# Redesigning a minibinder for a gamma-glutamylcyclotransferase

The surface in question lies on a gamma-glutamylcyclotransferase from Bacillota. It consists mostly of loops, with a short piece of helix, and mixes charged and nonpolar side chains. The binder is a small protein of three helices. Nothing here has been made or assayed, so all structures and effects on binding are computed predictions.

Target, possibly one domain of the enzyme: MENAIFVYGSLMTGFWNYDKSLNGHVKQVIPAKVRGSLYHLAHKGYPALISGDDWVYGEYMEVNNLEDLKPILNKIESYYGPNDPRNEYNHILMPIYNLENEVIGQAPVYHYNADLDVEFLNKRIYIPHGSWRQFMEEK

Starting binder: GLSEEEAEREYEREIREWLLSKLRKLLKRIENGEASPVVIKVFRRYYARFRQFFPKHADRADELYNRVEEVLASQ

Modelled complex:
Amino acid sequence: MENAIFVYGSLMTGFWNYDKSLNGHVKQVIPAKVRGSLYHLAHKGYPALISGDDWVYGEYMEVNNLEDLKPILNKIESYYGPNDPRNEYNHILMPIYNLENEVIGQAPVYHYNADLDVEFLNKRIYIPHGSWRQFMEEK
Amino acid sequence: GLSEEEAEREYEREIREWLLSKLRKLLKRIENGEASPVVIKVFRRYYARFRQFFPKHADRADELYNRVEEVLASQ
């Protein structure tokens, strides 16, 4: 889907970066999940998705025009474009699953470059249930 | 204004300086005794990225890498 994105952190509905960027540009929001491993970065205040076998829950968003949104979304995620050595996250296509474990498509996901973060091992908080929304509600 | 070619070179310079700033900050930590395995690993990852993307400017990153090796050898 050219006009779809999967989000699992501060870009989700109800969080501060949704209001700064996606609000007003979203046609549909579907609860969804991807395969990975989810952490909260205590030193940064936002989550990291890395490779793994857990379910990581978030929102599949169909947007009006993803290309128009990319500049602001990329700024929020400190993503400078494909293959840029400064990227804190890579923006990669991943299989997106509905809550019934069926693949509903592929969408870009911001995938964290943990091997560039000297504090990752010391400051990460593992989220075994895969929901950053639930993690933030428990704080 | 800048031609397309000049703008591209200026953008690449910005990336190089950003990477060198990261390398210098990590070097400073290593020089100050914060030379844990993870700090050294992250330094080497940024160093490898610099050489991969900017091989014609490798001497700038190599200087910092050599300084790291000198510090580690003295410890």

Replacements are always in the binder, and each design is built on and compared with the best design so far. Residues numbered up to 75 are the binder's unless stated otherwise, and higher numbers are the target's.

## Y11H + L19I + R29K

The starting binder has no reliable placement on the target, so its contacts are unknown. What comes of exchanging three helix 1 residues for chemical relatives?

The predicted effect is negative. The placement stays uncertain, leaving no contacts to interpret.

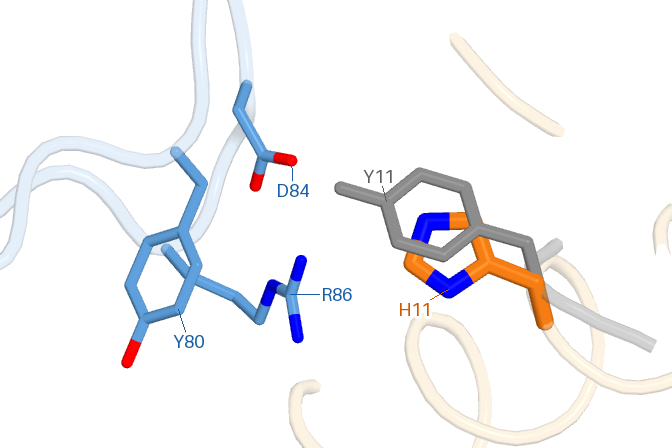
Y11H near target Tyr80, Asp84 and Arg86, with the old side chain gray, the new one orange and target residues blue. Only one of the repeated predictions is pictured each time, with dashes for its possible hydrogen bonds; only those that persist from model to model count as bonds in the text.

## Y11D + V38A + R49Q + F53Y

Tyr11 in helix 1 and Val38, Arg49 and Phe53 in helix 2 have no known partners. How does a more negatively charged binder fare?

These replacements are predicted to be deleterious. No dependable binding mode emerges, and the cause is unclear.

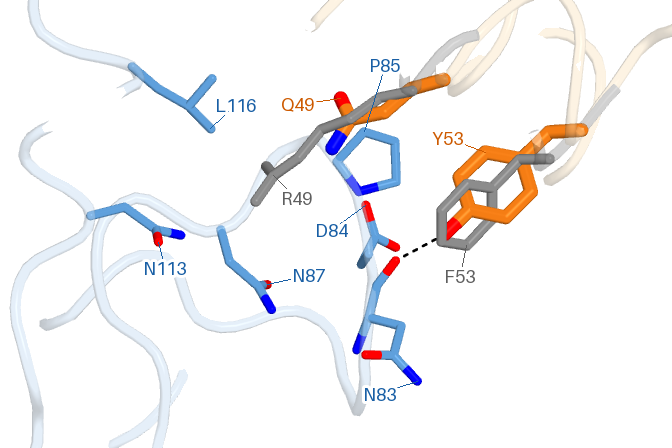
R49Q and F53Y with target Asn83, Asp84, Pro85 and Leu116.

## V38M + V42D + Y46L

Val38, Val42 and Tyr46, also without assigned contacts, line one face of helix 2. What if that face is remodelled?

Predicted binding weakens. Aspartate is costly to bury, but with the complex unsettled, that explanation is a guess.

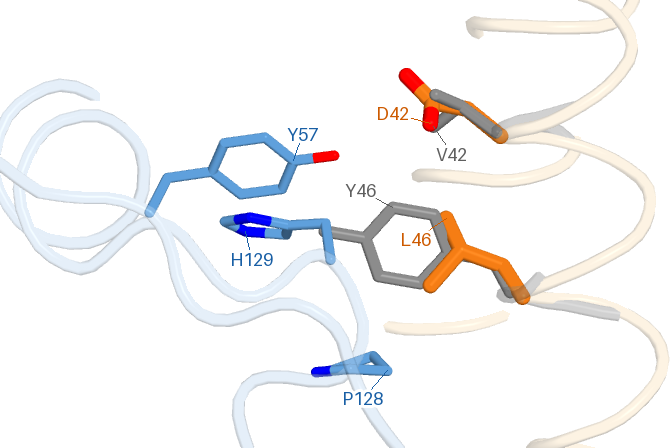
V42D and Y46L by target Tyr57, Pro128 and His129, with the old binder laid onto the new pose.

## Y11Q + E14L + Y46S

Tyr11 and Glu14 in helix 1 and Tyr46 in helix 2 have no established partners. What does removing two rings and a charge do?

Here the predicted effect is negative, and the binder still lacks a clear position.

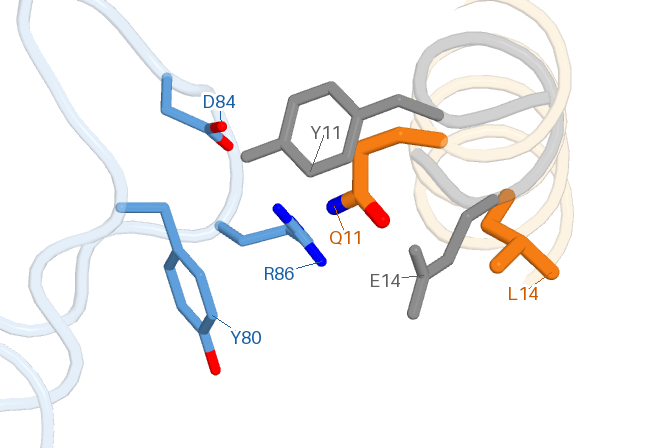
Y11Q and E14L near target Tyr80, Asp84 and Arg86.

## I15V + R49Q + F53W

Contacts are likewise unknown for Ile15 in helix 1 and Arg49 and Phe53 in helix 2. What follows from shortening two side chains and enlarging a ring?

The combination is predicted to be strongly beneficial and becomes the best design so far. The binder now has a defined position: Val15 rests against Pro85 and Arg86, Gln49 against Pro85, and Trp53 against Asp84 and Pro85. Together they seem to cup the proline, whose nonpolar ring suits aromatic and aliphatic neighbors. None can be credited alone, and R49Q did not suffice in its earlier combination.

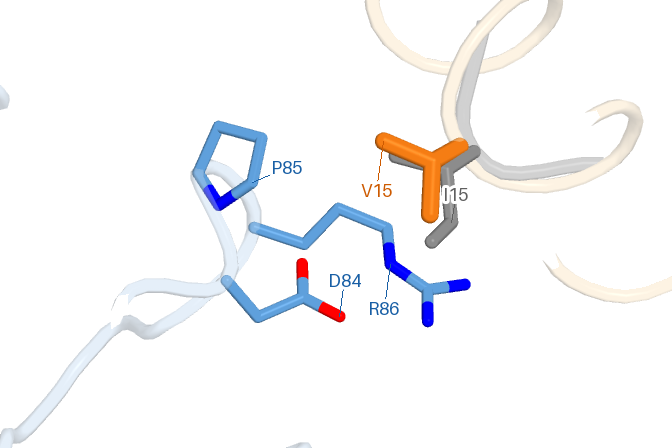
I15V beside target Asp84, Pro85 and Arg86.

## K41Y + Q49R + W53Y

In helix 2, Lys41 has no lasting partner, while Gln49 and Trp53 both touch Pro85. How do two tyrosines and a restored arginine compare?

The predicted effect is strongly negative. Tyr41 meets Asp115. Arg49 hydrogen-bonds to the Pro85 backbone and reaches Leu116, and Tyr53 hydrogen-bonds to the Asn83 backbone. However, Val39 leaves Val118 and Arg45 leaves Leu116. The added bonds may come at the expense of the helix's overall fit.

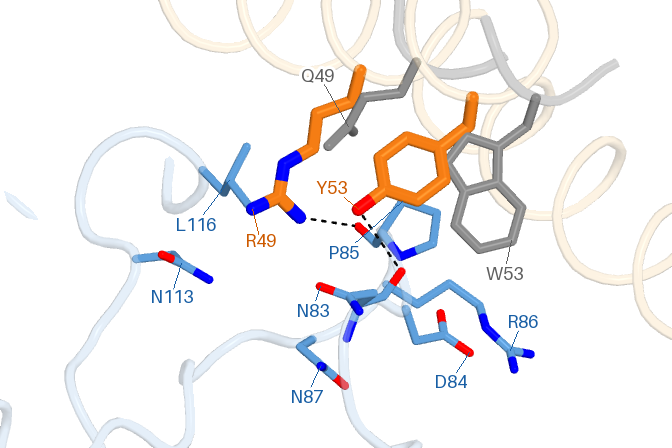
W53Y and Q49R among target Asn83, Asp84, Pro85, Arg86 and Leu116.

## V15E + L26F + V38L + R45E

In helix 1, Val15 contacts Pro85 and Arg86, and Leu26 grazes Val118. In helix 2, Val38 also brushes Val118, and Arg45 lies against Leu116. What do two acids and two larger nonpolar groups bring?

They are predicted to be highly deleterious, and the binding mode becomes uncertain. Glu15 may bury a charge against the proline, while Glu45 could repel Asp115.

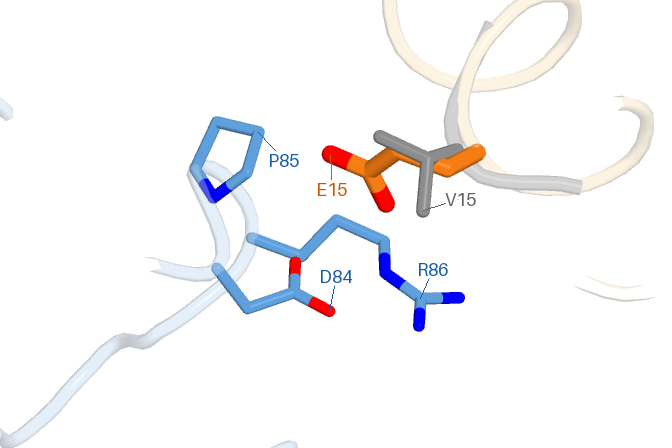
V15E with target Asp84, Pro85 and Arg86, the variant laid onto the earlier design's pose.

## Y11N + E14Q + L26A

Along helix 1, Tyr11 hydrogen-bonds to Asp84, Glu14 lightly touches Arg86, and Leu26 skims Val118. How does the binder respond to two amides and an alanine?

Predicted binding falls sharply, with no trustworthy placement left. Asparagine is probably too short to reach Asp84 as tyrosine does, though the other replacements may contribute.

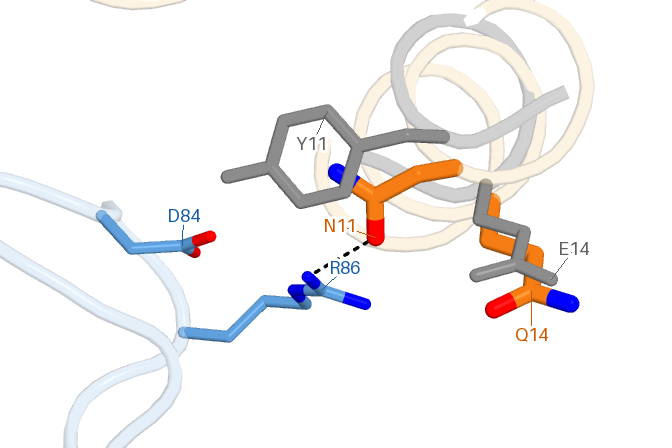
Y11N and E14Q near target Asp84 and Arg86.

## Y11W + R29Y + Q49Y

Tyr11 bonds to Asp84, Arg29 of helix 1 forms a salt bridge with Glu119, and Gln49 contacts Pro85. What if all three positions carry new aromatic rings?

A large negative effect is predicted, and the interface is no longer defined. Trp11 lacks the hydroxyl, Tyr29 cannot pair charges with Glu119, and Tyr49 may crowd the proline. Any of these could be responsible.

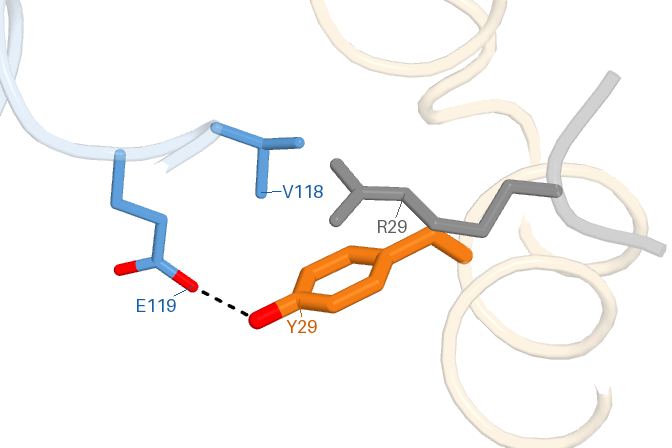
R29Y beside target Val118 and Glu119.

## L19Q + R29A + R45A

Leu19 in helix 1 sits against Pro85, Arg29 pairs with Glu119, and Arg45 touches Leu116. What happens with glutamine for the leucine and alanine for both arginines?

The design is predicted to be strongly deleterious and loses its clear placement. It plausibly gives up both nonpolar cover for the proline and attraction to the target's acids.

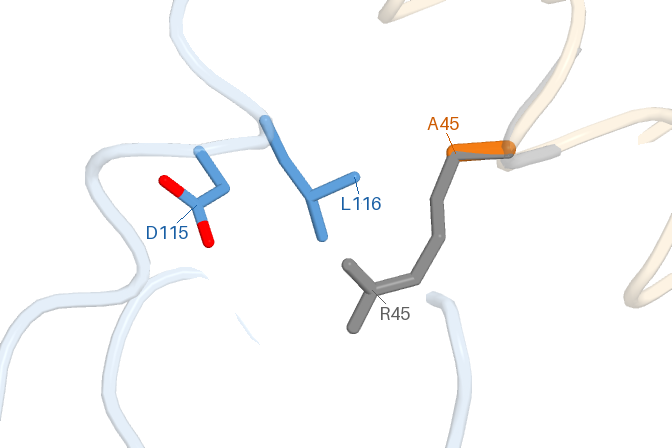
R45A with target Asp115 and Leu116, the variant laid onto the earlier design's pose.

## W18F + S21E + W53H

In helix 1, Trp18 leans on Arg86 and Ser21 has no regular partner. Trp53 covers Asp84 and Pro85. How do smaller rings and an added acid perform?

Their predicted effect is negative. Phe18 keeps the Arg86 contact, and Glu21 finds no partner. His53 stays on Pro85 and hydrogen-bonds to the Asn83 backbone, but gives up Asp84. Elsewhere, Arg45 gains Asp115 and Val39 loses Val118. As with tyrosine, a backbone bond from position 53 may not make up for tryptophan's broad surface.

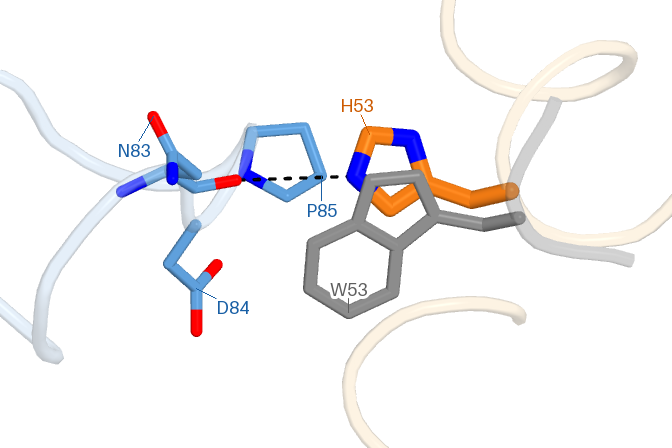
W53H against target Asn83, Asp84 and Pro85.

## E4P + W18F + Y46R + H57Y

Glu4, early in helix 1, and His57, in a loop, make no persistent target contacts. Trp18 touches Arg86, and Tyr46 touches Leu116. Where does this mixed set lead?

It is predicted to be beneficial, and all four replacements carry forward. Arg46 keeps the Leu116 contact and adds a hydrogen bond to the Pro85 backbone, so its long side chain links the two target segments. Phe18 stays on Arg86, which gains a salt bridge with Glu14. Pro4 and Tyr57 remain off the interface. Arg46 is a plausible contributor, though its effect is not isolated.

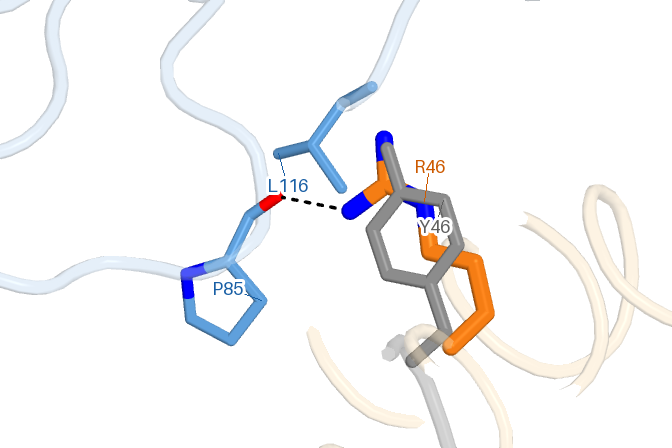
Y46R with target Pro85 and Leu116.

## K28R + V38I + I40V

Lys28 in helix 1 and Ile40 in helix 2 lack stable target contacts, and Val38 just reaches Val118. What do three conservative replacements do?

They are predicted to be deleterious. Ile38 still only grazes Val118, and the others gain no partners, so the contacts do not explain the loss.

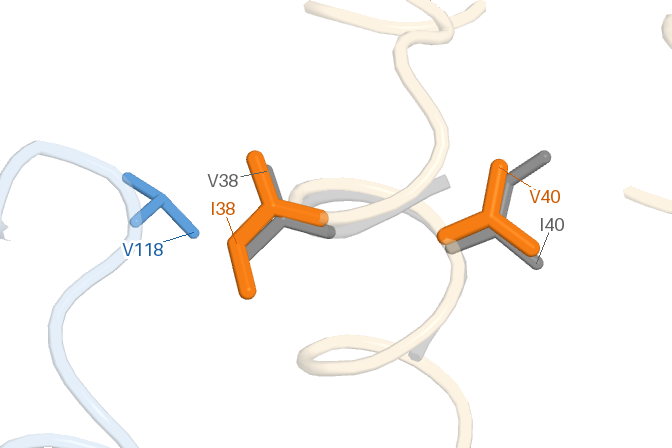
V38I and I40V near target Val118.

## E14D + F18Q + V38W + Q49M

Glu14 and Phe18 both engage Arg86. Val38 brushes Val118, and Gln49 now only lightly touches Pro85 and Leu116. What results from reshaping all four?

The predicted effect is strongly negative, and the binder's position becomes doubtful. Gln18 removes an aromatic face suited to arginine, and Trp38 may be too bulky, but neither is tested alone.

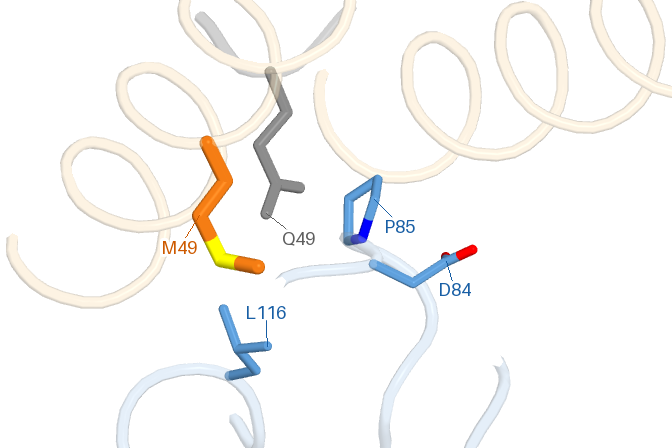
Q49M near target Asp84, Pro85 and Leu116.

## E8Q + E14D + S36T

Glu8 in helix 1 and Ser36 in a loop have no consistent partners, while Glu14 forms its salt bridge with Arg86. What is the effect of neutralizing one acid, shortening another and adding a methyl group?

A positive effect is predicted, making this the best design so far. Asp14 only skims Arg86, and Gln8 and Thr36 stay off the target. The contacts do not account for the gain, but the salt bridge appears dispensable. E14D by itself is therefore unlikely to explain the previous design's loss.

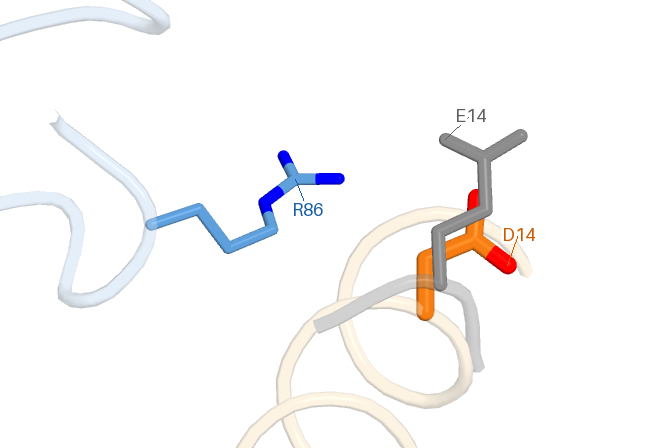
E14D beside target Arg86.

## F54L + A61G + E63A

Phe54 in a loop and Ala61 and Glu63 in helix 3 all lack lasting target contacts. What happens when each gets smaller?

The trio is predicted to be beneficial and is kept. None of the new residues engages the target, but Trp53 now also rests on Asn83. Changing its neighbor at 54 may let the tryptophan settle differently.

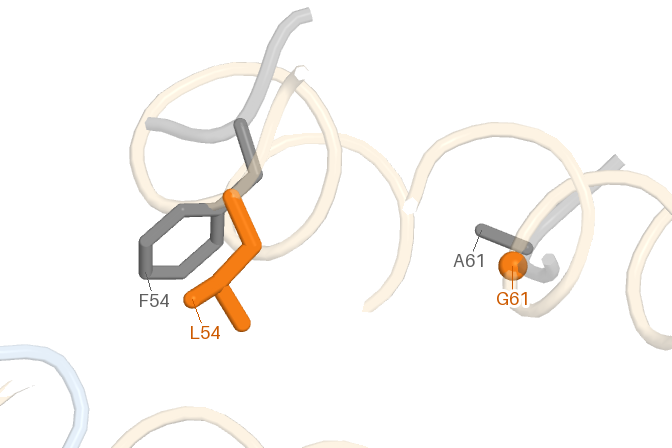
F54L and A61G, with no target residue close enough to be drawn.

## P4E + F18H + L23M

Within helix 1, Phe18 lies against Arg86, while Pro4 and Leu23 have no regular target partners. How do glutamate, histidine and methionine fare?

The predicted effect is negative. His18 still touches Arg86, and the others remain off the interface. Histidine may offer arginine a poorer stacking surface, though the contacts leave the cause open.

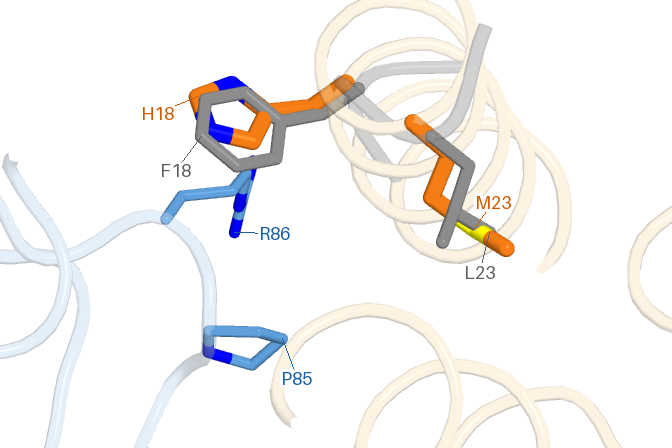
F18H and L23M with target Pro85 and Arg86.

## What the target wants

The overall best design carries E4P + E8Q + E14D + I15V + W18F + S36T + Y46R + R49Q + F53W + F54L + H57Y + A61G + E63A. It is predicted to bind far better than the start, with a confidently modelled interface.

Final binder: GLSPEEAQREYERDVREFLLSKLRKLLKRIENGEATPVVIKVFRRRYAQFRQWLPKYADRGDALYNRVEEVLASQ

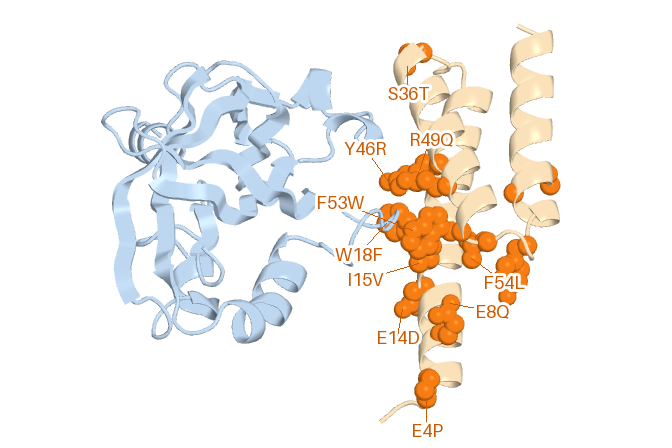
The final complex, with the target pale blue, the binder pale orange and side chains that differ from the start as orange spheres.

The predictions favor enclosing the target's Pro85 with nonpolar Val15 and Leu19, neutral Gln49 and the broad ring of Trp53. Beside them, Tyr11 offers a hydroxyl to Asp84, and an aromatic residue at 18, phenylalanine or tryptophan, covers Arg86.

On the second target segment, they favor nonpolar contact edged with positive charge. Val42 sits against Leu116 and Val118, Arg29 pairs with Glu119, and Arg45 pairs with Asp115 while touching Leu116. Arg46 connects Leu116 with the Pro85 backbone.

The predictions disfavor designs that put charged or polar groups at 15 or 19, shrink Trp53, replace Tyr11, or remove Arg29 or Arg45. Extra hydrogen bonds alone do not guarantee a gain. Because every design changes several residues, these preferences remain inferences from combinations.